The target is the transcriptional coactivator p15 (PC4) C-terminal domain-containing protein from Nitrobacteraceae.

Target sequence: MTRRHTLDEPLEVDKFWRNRRHDAVVTSLATFEGKNIVSVRTFVMDKKSGKLVPTRKGLSILVLRLPELAKAINKALAKAQELGLLDGEAGE

Starting nanobody, numbered sequentially along the chain: EVKLVESGGGLVQPGGSLRLSCAASGFISSGVFMGWYRQTPGKQRDLVADILGDVPLEYGDSVKGRFTISRDNTKNTVYLQMNSLKPEDTAVYYCAATHVYNDEDPYWGQGTQVTVSS

Computed backbone of the complex, before any changes:
């Protein structure tokens, strides 16, 4: 993509299912009121339209704060690995 | 610049019905959650129901099956149909509007009192 300071439309960056195929966690970028926003949010399927729609469950923050959020999440991942929480058993 | 005005509250007997209206003035963009919350003295505001566009998203557990949220986009108005009212539904009901990309700054209405009593 061309380098730019704002987005004309929201950009989906990533999506994964929380519990098979009912709820998705969607990470996206958008510009709203002149501010660049990162959103990490649960989406649910609207049965009538067949489309995923956002819910109130999530977080929207300035993209300028995204490096801090990424660092915090990486720390949580490292700690979870250290504690063995990803193994499915308390092996460590 | 968004203003929300609730109406339709009042005194009703148990088992009765009320319909709350929330009229929004000003510009309402896409991506706005509209909803109803309620508050009793000394407690935090609790979600009753919310809607995105014309898609109802969530109801509080205690009202599911009895309350219905809907939106008339042509009138910029959100409704809460409250059936089978119980004394526990007594509260001040607030309308709120929240944009998905600015979810820490809700716009609130002034509230409307609903009292369910014999």
């Amino acid at each position: 993509m061309t380098r730019r300071h704002t987005l004309d439309e929201p950009l989906e960056v990533d999506k994964f299912w929380r519990n098979r195929r009912h709820d998705a966690v969607v990470t996206s970028l958008a510009t709203f009121e002149g501010k660049n926003i990162v959103s990490v949010r649960t989406f649910v399927m609207d049965k009538k339209s067949g489309k995923l729609v956002p819910t109130r469950k999530g977080l929207s923050i300035l993209v300028l704060r995204l490096p801090e959020l990424a660092k915090a999440i990486n720390k949580a991942l490292a700690k979870a690995q250290e504690l063995g929480l990803l193994d499915g058993e308390a092996g460590e | 610049e968004v203003k929300l005005v609730e109406s339709g509250g009042g005194l009703v007997q148990p088992g009765g019905s009320l319909r709350l209206s929330c009229a929004a003035s000003g510009f309402i963009s896409s991506g706005v959650f509209m909803g109803w919350y309620r508050q009793t003295p000394g407690k935090q505001r609790d979600l009753v129901a919310d809607i995105l566009g014309d898609v109802p998203l969530e109801y509080g557990d205690s009202v599911k099956g009895r309350f219905t949220i809907s939106r008339d986009n042509t009138k910029n108005t959100v409704y809460l149909q409250m059936n089978s009212l119980k004394p526990e539904d007594t509260a001040v009901y607030y309308c709120a509007a929240t944009h998905v990309y600015n979810d820490e700054d809700p716009y609130w209405g002034q509230g409307t009192q609903v009292t369910v009593s014999s």

All structures and binding outcomes described here come from computation, and none has been measured.

## Round 1: positions 101 and 103

The binder's CDR3 receives p.Tyr101Phe and p.Asp103Pro, and predicted affinity decreases. In the starting design, Tyr101 lies against target Ala30, Phe32, Ile37 and Ser39, while Asp103 forms a salt bridge with target Arg41. The mutations remove a hydroxyl and a charge, but the variant cannot be placed reliably, so the cause is unclear. The starting design remains the template, the best design so far and the basis for the next round.

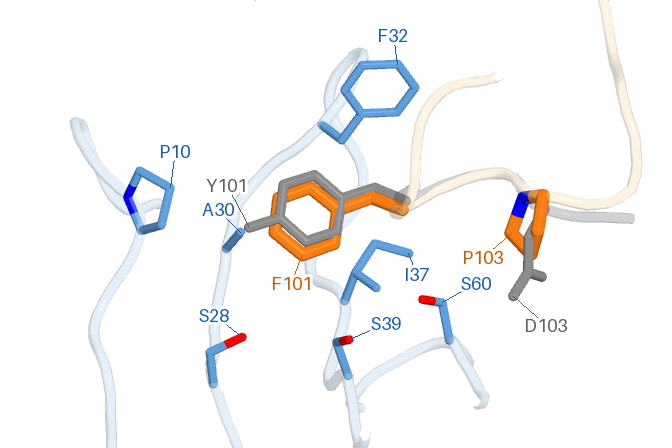
Binder mutations p.Tyr101Phe and p.Asp103Pro near target Phe32, Ile37 and Ser39, with old side chains gray, new ones orange and target residues blue. Each close-up shows one of several predicted models, with close polar atoms joined by dashes; the text follows the consensus of the predictions, so the two can differ.

## Round 2: positions 33 and 98

With p.Phe33Trp in CDR1 and p.Thr98Asp in CDR3, computed binding is about the same. The larger ring keeps target Pro54, Thr55 and Arg56 and also reaches Arg41. Asp98 replaces a hydrogen bond to target Arg56 with a salt bridge, but binder Tyr37 and Asp50 lose their hold on that arginine. Despite new polar contacts with target Ser28 and Lys35, gains and losses appear to cancel, and the template stays.

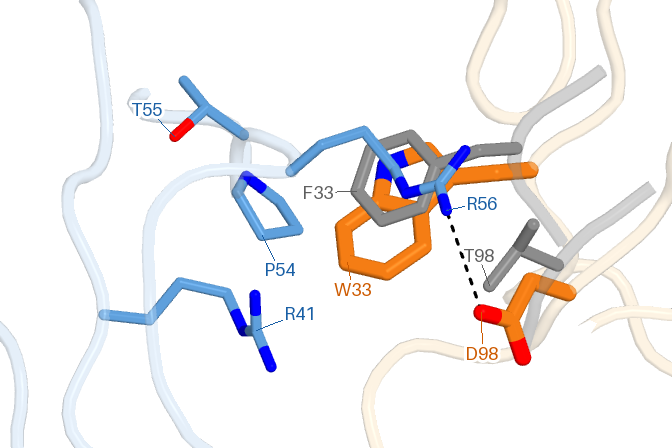
Mutations p.Phe33Trp and p.Thr98Asp beside target Arg41, Pro54, Thr55 and Arg56.

## Round 3: positions 50 and 57

The CDR2 pair p.Asp50Gln and p.Leu57Thr is disfavored by the calculation and is dropped. In the template, Asp50 forms a salt bridge with target Arg56, whereas Leu57 only grazes the target. Neutral glutamine cannot supply that charge pairing, a plausible cost, although the variant has no dependable pose to confirm it.

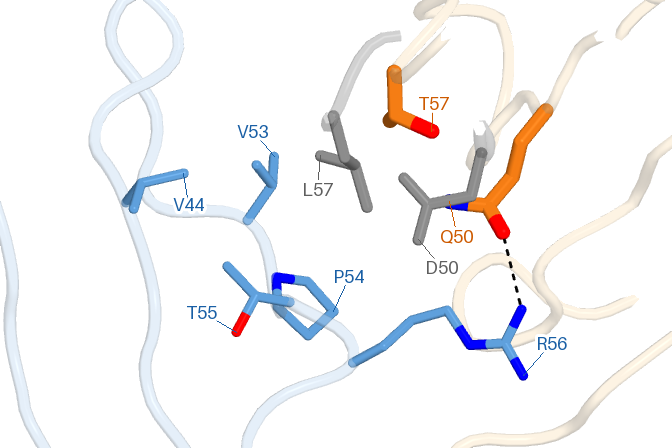
Mutations p.Asp50Gln and p.Leu57Thr with target Val44 and Val53 through Arg56.

## Round 4: positions 98 and 103

A binder carrying p.Thr98Gln and p.Asp103Pro in CDR3 is predicted to bind more tightly. Thr98's hydrogen bond to target Arg56 gives way to a marginal contact, and position 103 trades its salt bridge with target Arg41 for packing against target Ile37. Binder Val100 also reaches target Pro54. Proline suits a nonpolar neighbor and may steady the loop, though neither mutation can be credited separately. Both enter the template.

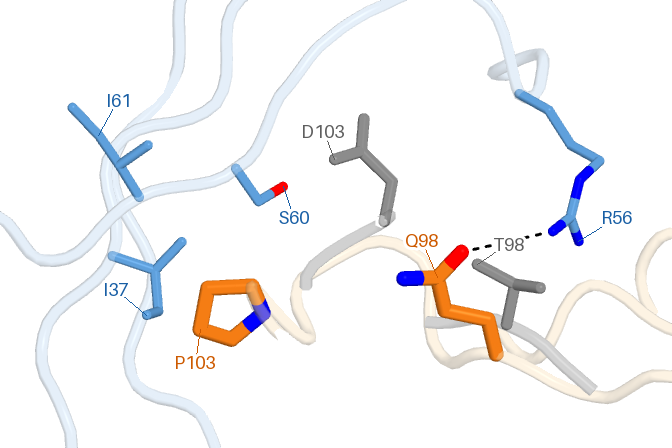
Mutations p.Thr98Gln and p.Asp103Pro near target Ile37 and Arg56, with the old binder superimposed on the new pose.

## Round 5: positions 101 and 102

Combining p.Tyr101Phe and p.Asn102Phe in CDR3 sends computed binding sharply down. Both original residues touch target Phe32, and Tyr101 also spans target Pro10, Ala30, Ile37 and Ser39. A second ring might crowd this patch, but no trustworthy pose emerges to show it. The template is unchanged.

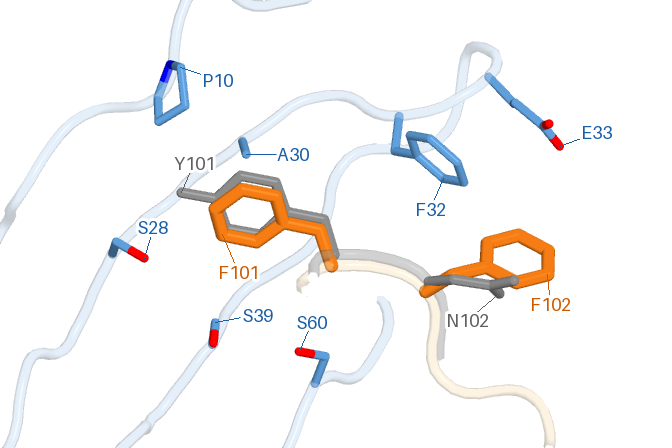
Mutations p.Tyr101Phe and p.Asn102Phe around target Pro10, Ala30, Phe32 and Glu33.

## Round 6: positions 98 and 101

The CDR3 mutations p.Gln98Ser and p.Tyr101Phe are predicted to be severely damaging together. One shortens a side chain that skims target Arg56, and the other removes the hydroxyl from the ring beside target Ala30 and Phe32. The variant's placement is uncertain, so contacts cannot explain the large loss. Neither mutation is kept.

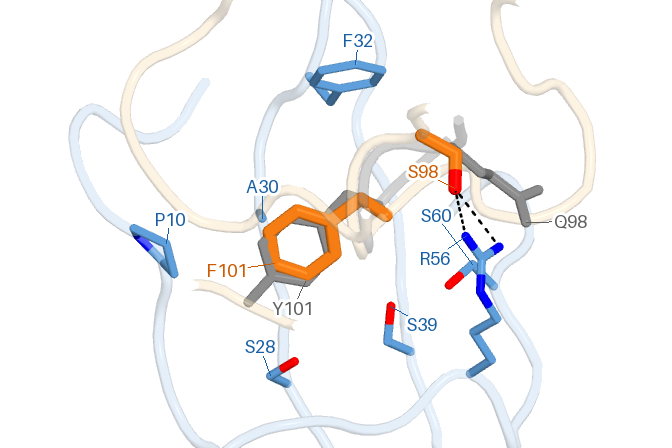
Mutations p.Gln98Ser and p.Tyr101Phe with target Ala30, Phe32 and Arg56.

## Round 7: positions 55 and 100

After p.Val55Pro in CDR2 and p.Val100Gly in CDR3, predicted affinity decreases greatly. Pro55 loses the valine's contact with target Asp46. Val100 makes backbone hydrogen bonds to target Arg41 and Ser60 and rests against Arg41 and Pro54, whereas glycine makes only glancing contacts, and the whole pose shifts. A branched side chain may help hold the backbone in its bonding geometry, which flexible glycine would do poorly. The template keeps both valines.

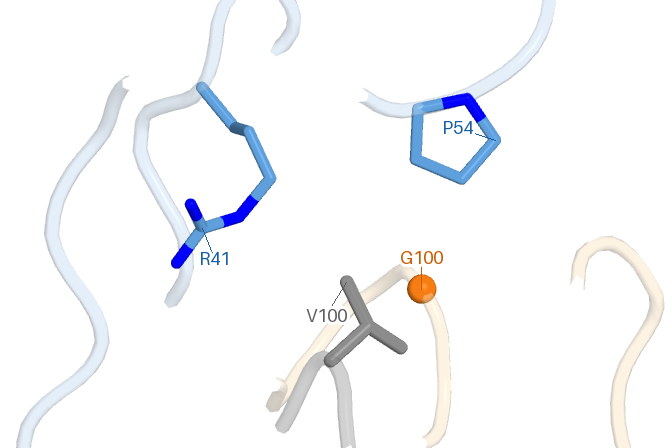
Mutation p.Val100Gly beside target Arg41 and Pro54.

## Round 8: positions 31 and 52

Introducing p.Gly31Arg in CDR1 and p.Leu52Tyr in CDR2 increases predicted affinity greatly. Gly31 has no stable target contact, but arginine forms a salt bridge with target Glu9 and lies along Pro10. Tyr52 meets target Pro54 as leucine does, and binder Phe33 gains contact with target Arg41.

The new charge pair is a likely contributor, and an aromatic face is also a good partner for proline, but their shares are not separated here. Both mutations join the template, in which Gln98 now hydrogen-bonds to target Arg56.

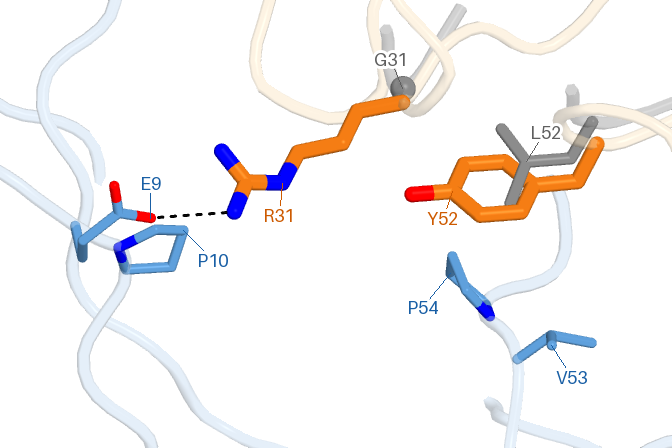
Mutations p.Gly31Arg and p.Leu52Tyr with target Glu9, Pro10, Val53 and Pro54.

## Round 9: positions 99 and 106

The calculation strongly disfavors p.His99Ile with p.Pro106Tyr, both in CDR3. Locally little changes: position 99 still contacts target Phe32, and position 106 still only brushes target Arg56. However, binder Gln98 loses its hydrogen bond to Arg56, and binder Tyr101 loses target Phe32 and Ile37. This suggests an indirect effect through loop shape. The template stands.

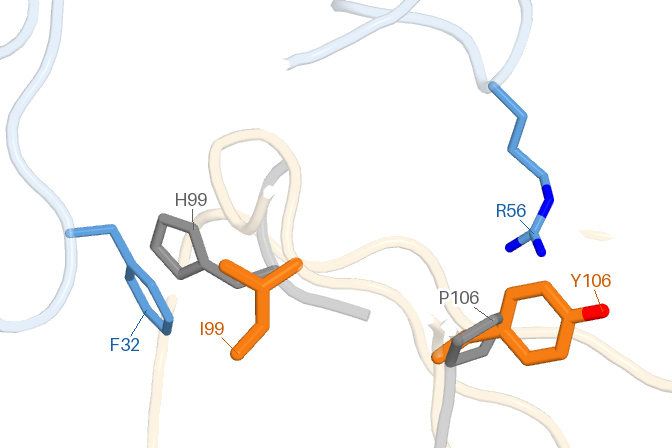
Mutations p.His99Ile and p.Pro106Tyr near target Phe32 and Arg56.

## Round 10: positions 28 and 102

Together, p.Ile28Thr in CDR1 and p.Asn102Asp in CDR3 are predicted to be tolerated, with no clear change. Neither residue at 28 engages the target consistently. Aspartate, close to asparagine in shape, keeps the contact with target Phe32, although binder Tyr101 loses its own contact with that ring. The pair is not adopted.

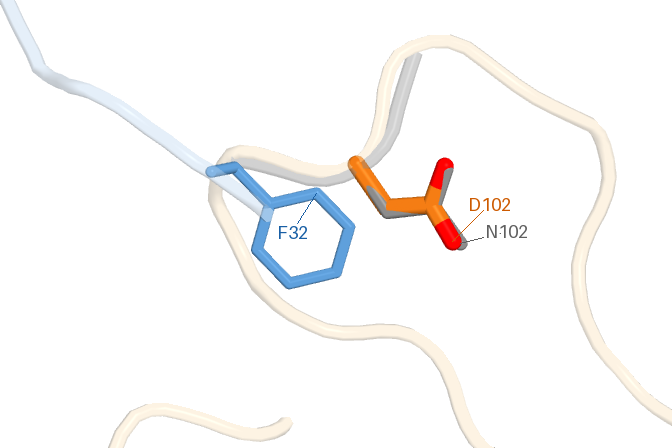
Mutation p.Asn102Asp beside target Phe32.

## Round 11: positions 31 and 103

With p.Arg31Trp in CDR1 and p.Pro103Phe in CDR3, the nanobody is predicted to bind more weakly. Tryptophan touches target Pro10 and Pro54 but gives up the salt bridge to Glu9. Phe103 keeps target Ile37 and adds Lys35, Ser60 and Leu62, while binder Tyr101 loses target Phe32. Broader packing apparently fails to repay the lost charge pair or proline's rigidity, and the template is retained.

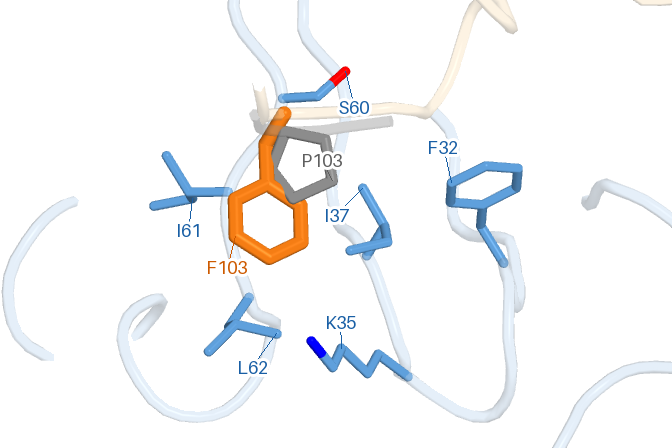
Mutation p.Pro103Phe among target Lys35, Ile37, Ser60 and Leu62.

## Round 12: positions 28 and 101

Pairing p.Ile28Thr in CDR1 with p.Tyr101Phe in CDR3 leaves predicted affinity essentially level. Position 28 again makes no lasting contact. Phe101 retains target Pro10, Ala30, Ile37 and Ser39, though not Phe32. The hydroxyl therefore seems dispensable in this template, a reason for caution in blaming it for the losses in rounds 1, 5 and 6. The template does not change.

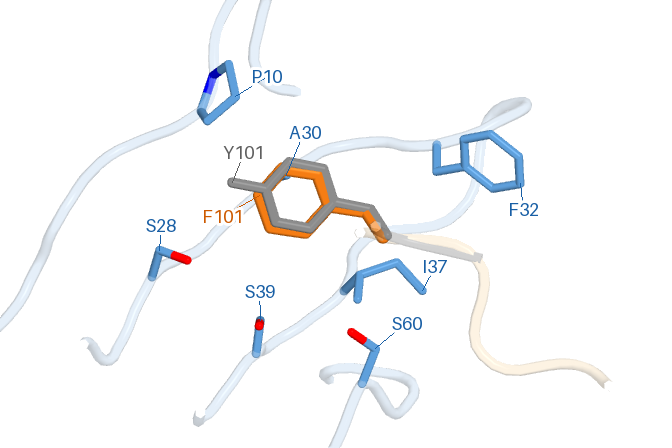
Mutation p.Tyr101Phe with target Pro10, Ala30, Phe32, Ile37 and Ser39.

## Round 13: positions 99 and 101

When p.His99Ile accompanies p.Tyr101Phe in CDR3, computed binding goes down. Ile99 still meets target Phe32, Phe101 exchanges that residue for target Ser28, and binder Val100 loses target Pro54. Since Phe101 is tolerated in round 12, suspicion falls on Ile99, whose branched shape may disturb its neighbors here and in round 9. Both mutations are discarded.

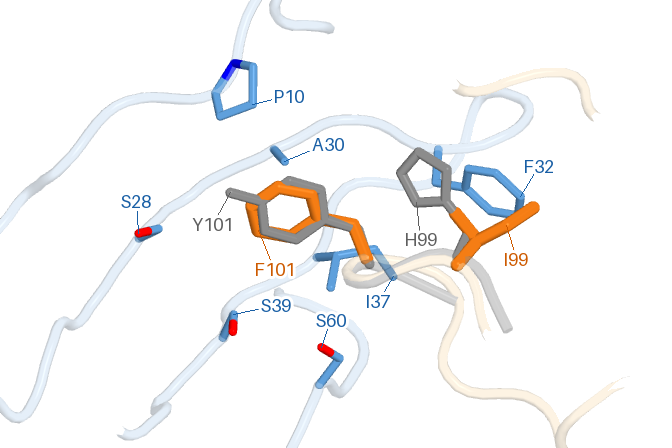
Mutations p.His99Ile and p.Tyr101Phe near target Ser28, Ala30 and Phe32.

## Round 14: positions 33 and 52

The variant with p.Phe33Tyr in CDR1 and p.Tyr52Ala in CDR2 is predicted to bind far more weakly. Tyr33 keeps target Thr55 and Arg56 but loses Arg41 and Pro54, and the small Ala52 scarcely reaches Pro54. Binder Asp50 and Gln98 also lose contacts with target Arg56. A new salt bridge from binder Glu58 to target Lys57 apparently cannot compensate for uncovering this patch. The template remains as it is.

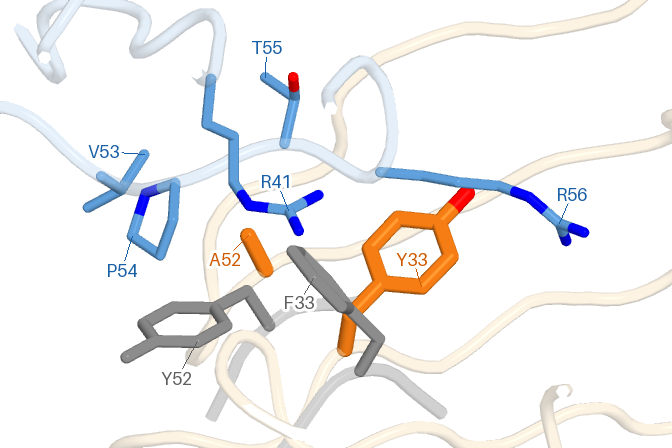
Mutations p.Phe33Tyr and p.Tyr52Ala around target Arg41, Pro54 and Arg56.

## Round 15: positions 31 and 33

Two CDR1 mutations, p.Arg31Lys and p.Phe33Tyr, decrease predicted affinity. Lysine keeps the positive charge but misses target Glu9 and hardly meets Pro10, so arginine's reach and forked tip may matter. Tyr33 gains a hydrogen bond to the backbone of target Thr55, yet both it and binder Val100 lose target Arg41. Even conservative substitutions can rearrange an interface, and these are not carried forward.

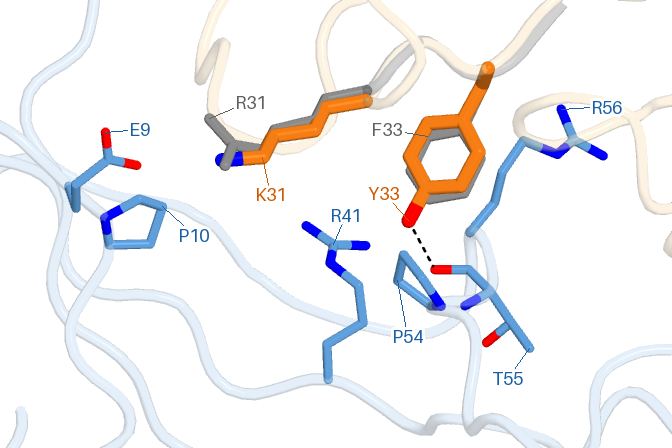
Mutations p.Arg31Lys and p.Phe33Tyr with target Glu9, Pro10, Arg41 and Thr55.

## Round 16: positions 31 and 100

With p.Arg31Ile in CDR1 and p.Val100Lys in CDR3, computed binding falls steeply. Neither new residue holds a stable contact, so the salt bridge to target Glu9 and the backbone hydrogen bonds to target Arg41 and Ser60 disappear. Binder Tyr101 also loses target Ile37 and Ser39. Lysine lacks valine's compact branching, and its charge may be unwelcome near Arg41. The template is kept.

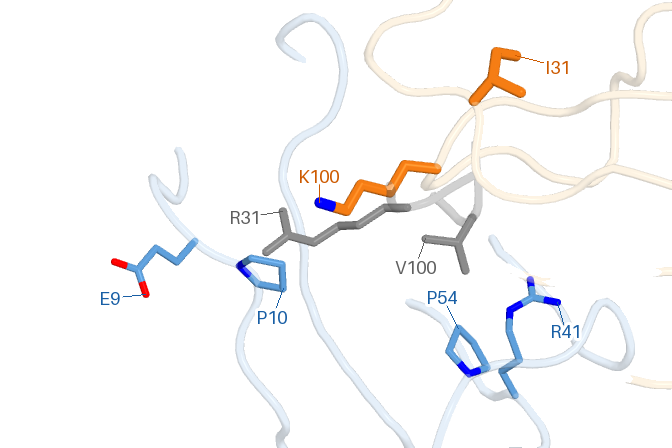
Mutations p.Arg31Ile and p.Val100Lys near target Glu9, Pro10, Arg41 and Pro54.

## Round 17: positions 57 and 101

The combination of p.Leu57Tyr in CDR2 and p.Tyr101Ile in CDR3 is predicted to be highly damaging. Leu57 only skims target Val44 and Val53 through Thr55, whereas Tyr101 covers the broad patch around target Ala30 and Ile37. Isoleucine may be a poor substitute for a flat ring, or Tyr57 may be too bulky. With no reliable pose, both ideas remain conjecture. Neither mutation enters the template.

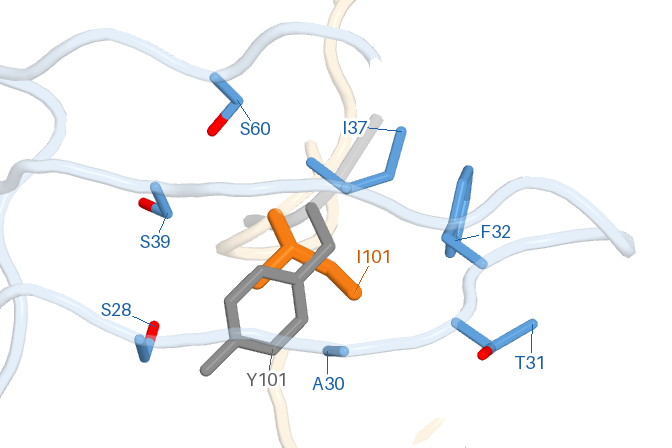
Mutation p.Tyr101Ile beside target Ala30, Phe32, Ile37 and Ser39.

## Round 18: positions 31 and 98

A design bearing p.Arg31Ile in CDR1 and p.Gln98Ser in CDR3 is strongly disfavored by the calculation. Isoleucine again loses target Glu9 and Pro10, and the shorter serine drops the hydrogen bond to target Arg56. Binder Phe33 and Val100 also release target Arg41, suggesting that the disruption spreads beyond the mutated sites. The template stays in place.

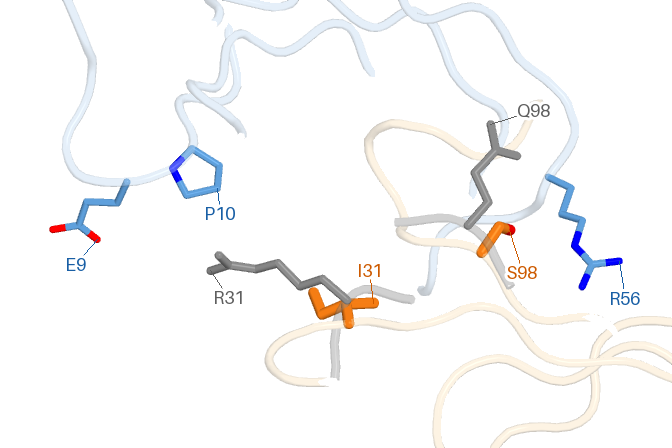
Mutations p.Arg31Ile and p.Gln98Ser with target Glu9, Pro10 and Arg56.

## The design and its interface

The best design overall is the template from round 8. It carries p.Gly31Arg, p.Leu52Tyr, p.Thr98Gln and p.Asp103Pro, has a confidently modelled interface, and is predicted to bind far more tightly than the starting nanobody.

Final sequence: EVKLVESGGGLVQPGGSLRLSCAASGFISSRVFMGWYRQTPGKQRDLVADIYGDVPLEYGDSVKGRFTISRDNTKNTVYLQMNSLKPEDTAVYYCAAQHVYNPEDPYWGQGTQVTVSS

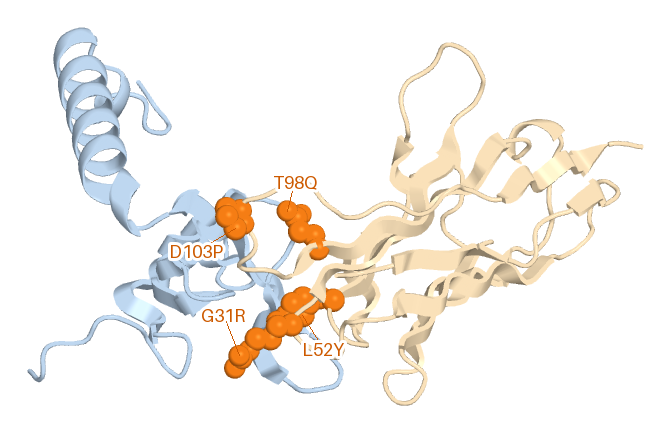
The whole final complex, with the target pale blue, the binder pale orange and side chains that differ from the start as orange spheres.

Because mutations come in pairs, preferences at single positions are inferences. In the binder's CDR1 and CDR2, the predictions favor arginine at 31 to reach target Glu9, phenylalanine at 33 and a large side chain such as tyrosine at 52 to cover target Pro54, and aspartate at 50 beside target Arg56.

In CDR3, they favor glutamine at 98 to hydrogen-bond with target Arg56, histidine at 99 and a small polar residue at 102 against target Phe32, and compact valine at 100, with its backbone bonded to target Arg41 and Ser60. An aromatic ring at 101 and proline at 103 complete the packing around target Ile37.

The predictions argue against replacing binder Arg31, even with lysine, against shrinking position 52, and against tyrosine at 33, isoleucine at 99 or 101, and glycine or lysine at 100. They also discourage gaining new contacts at the expense of those with target Glu9, Arg41, Pro54 and Arg56.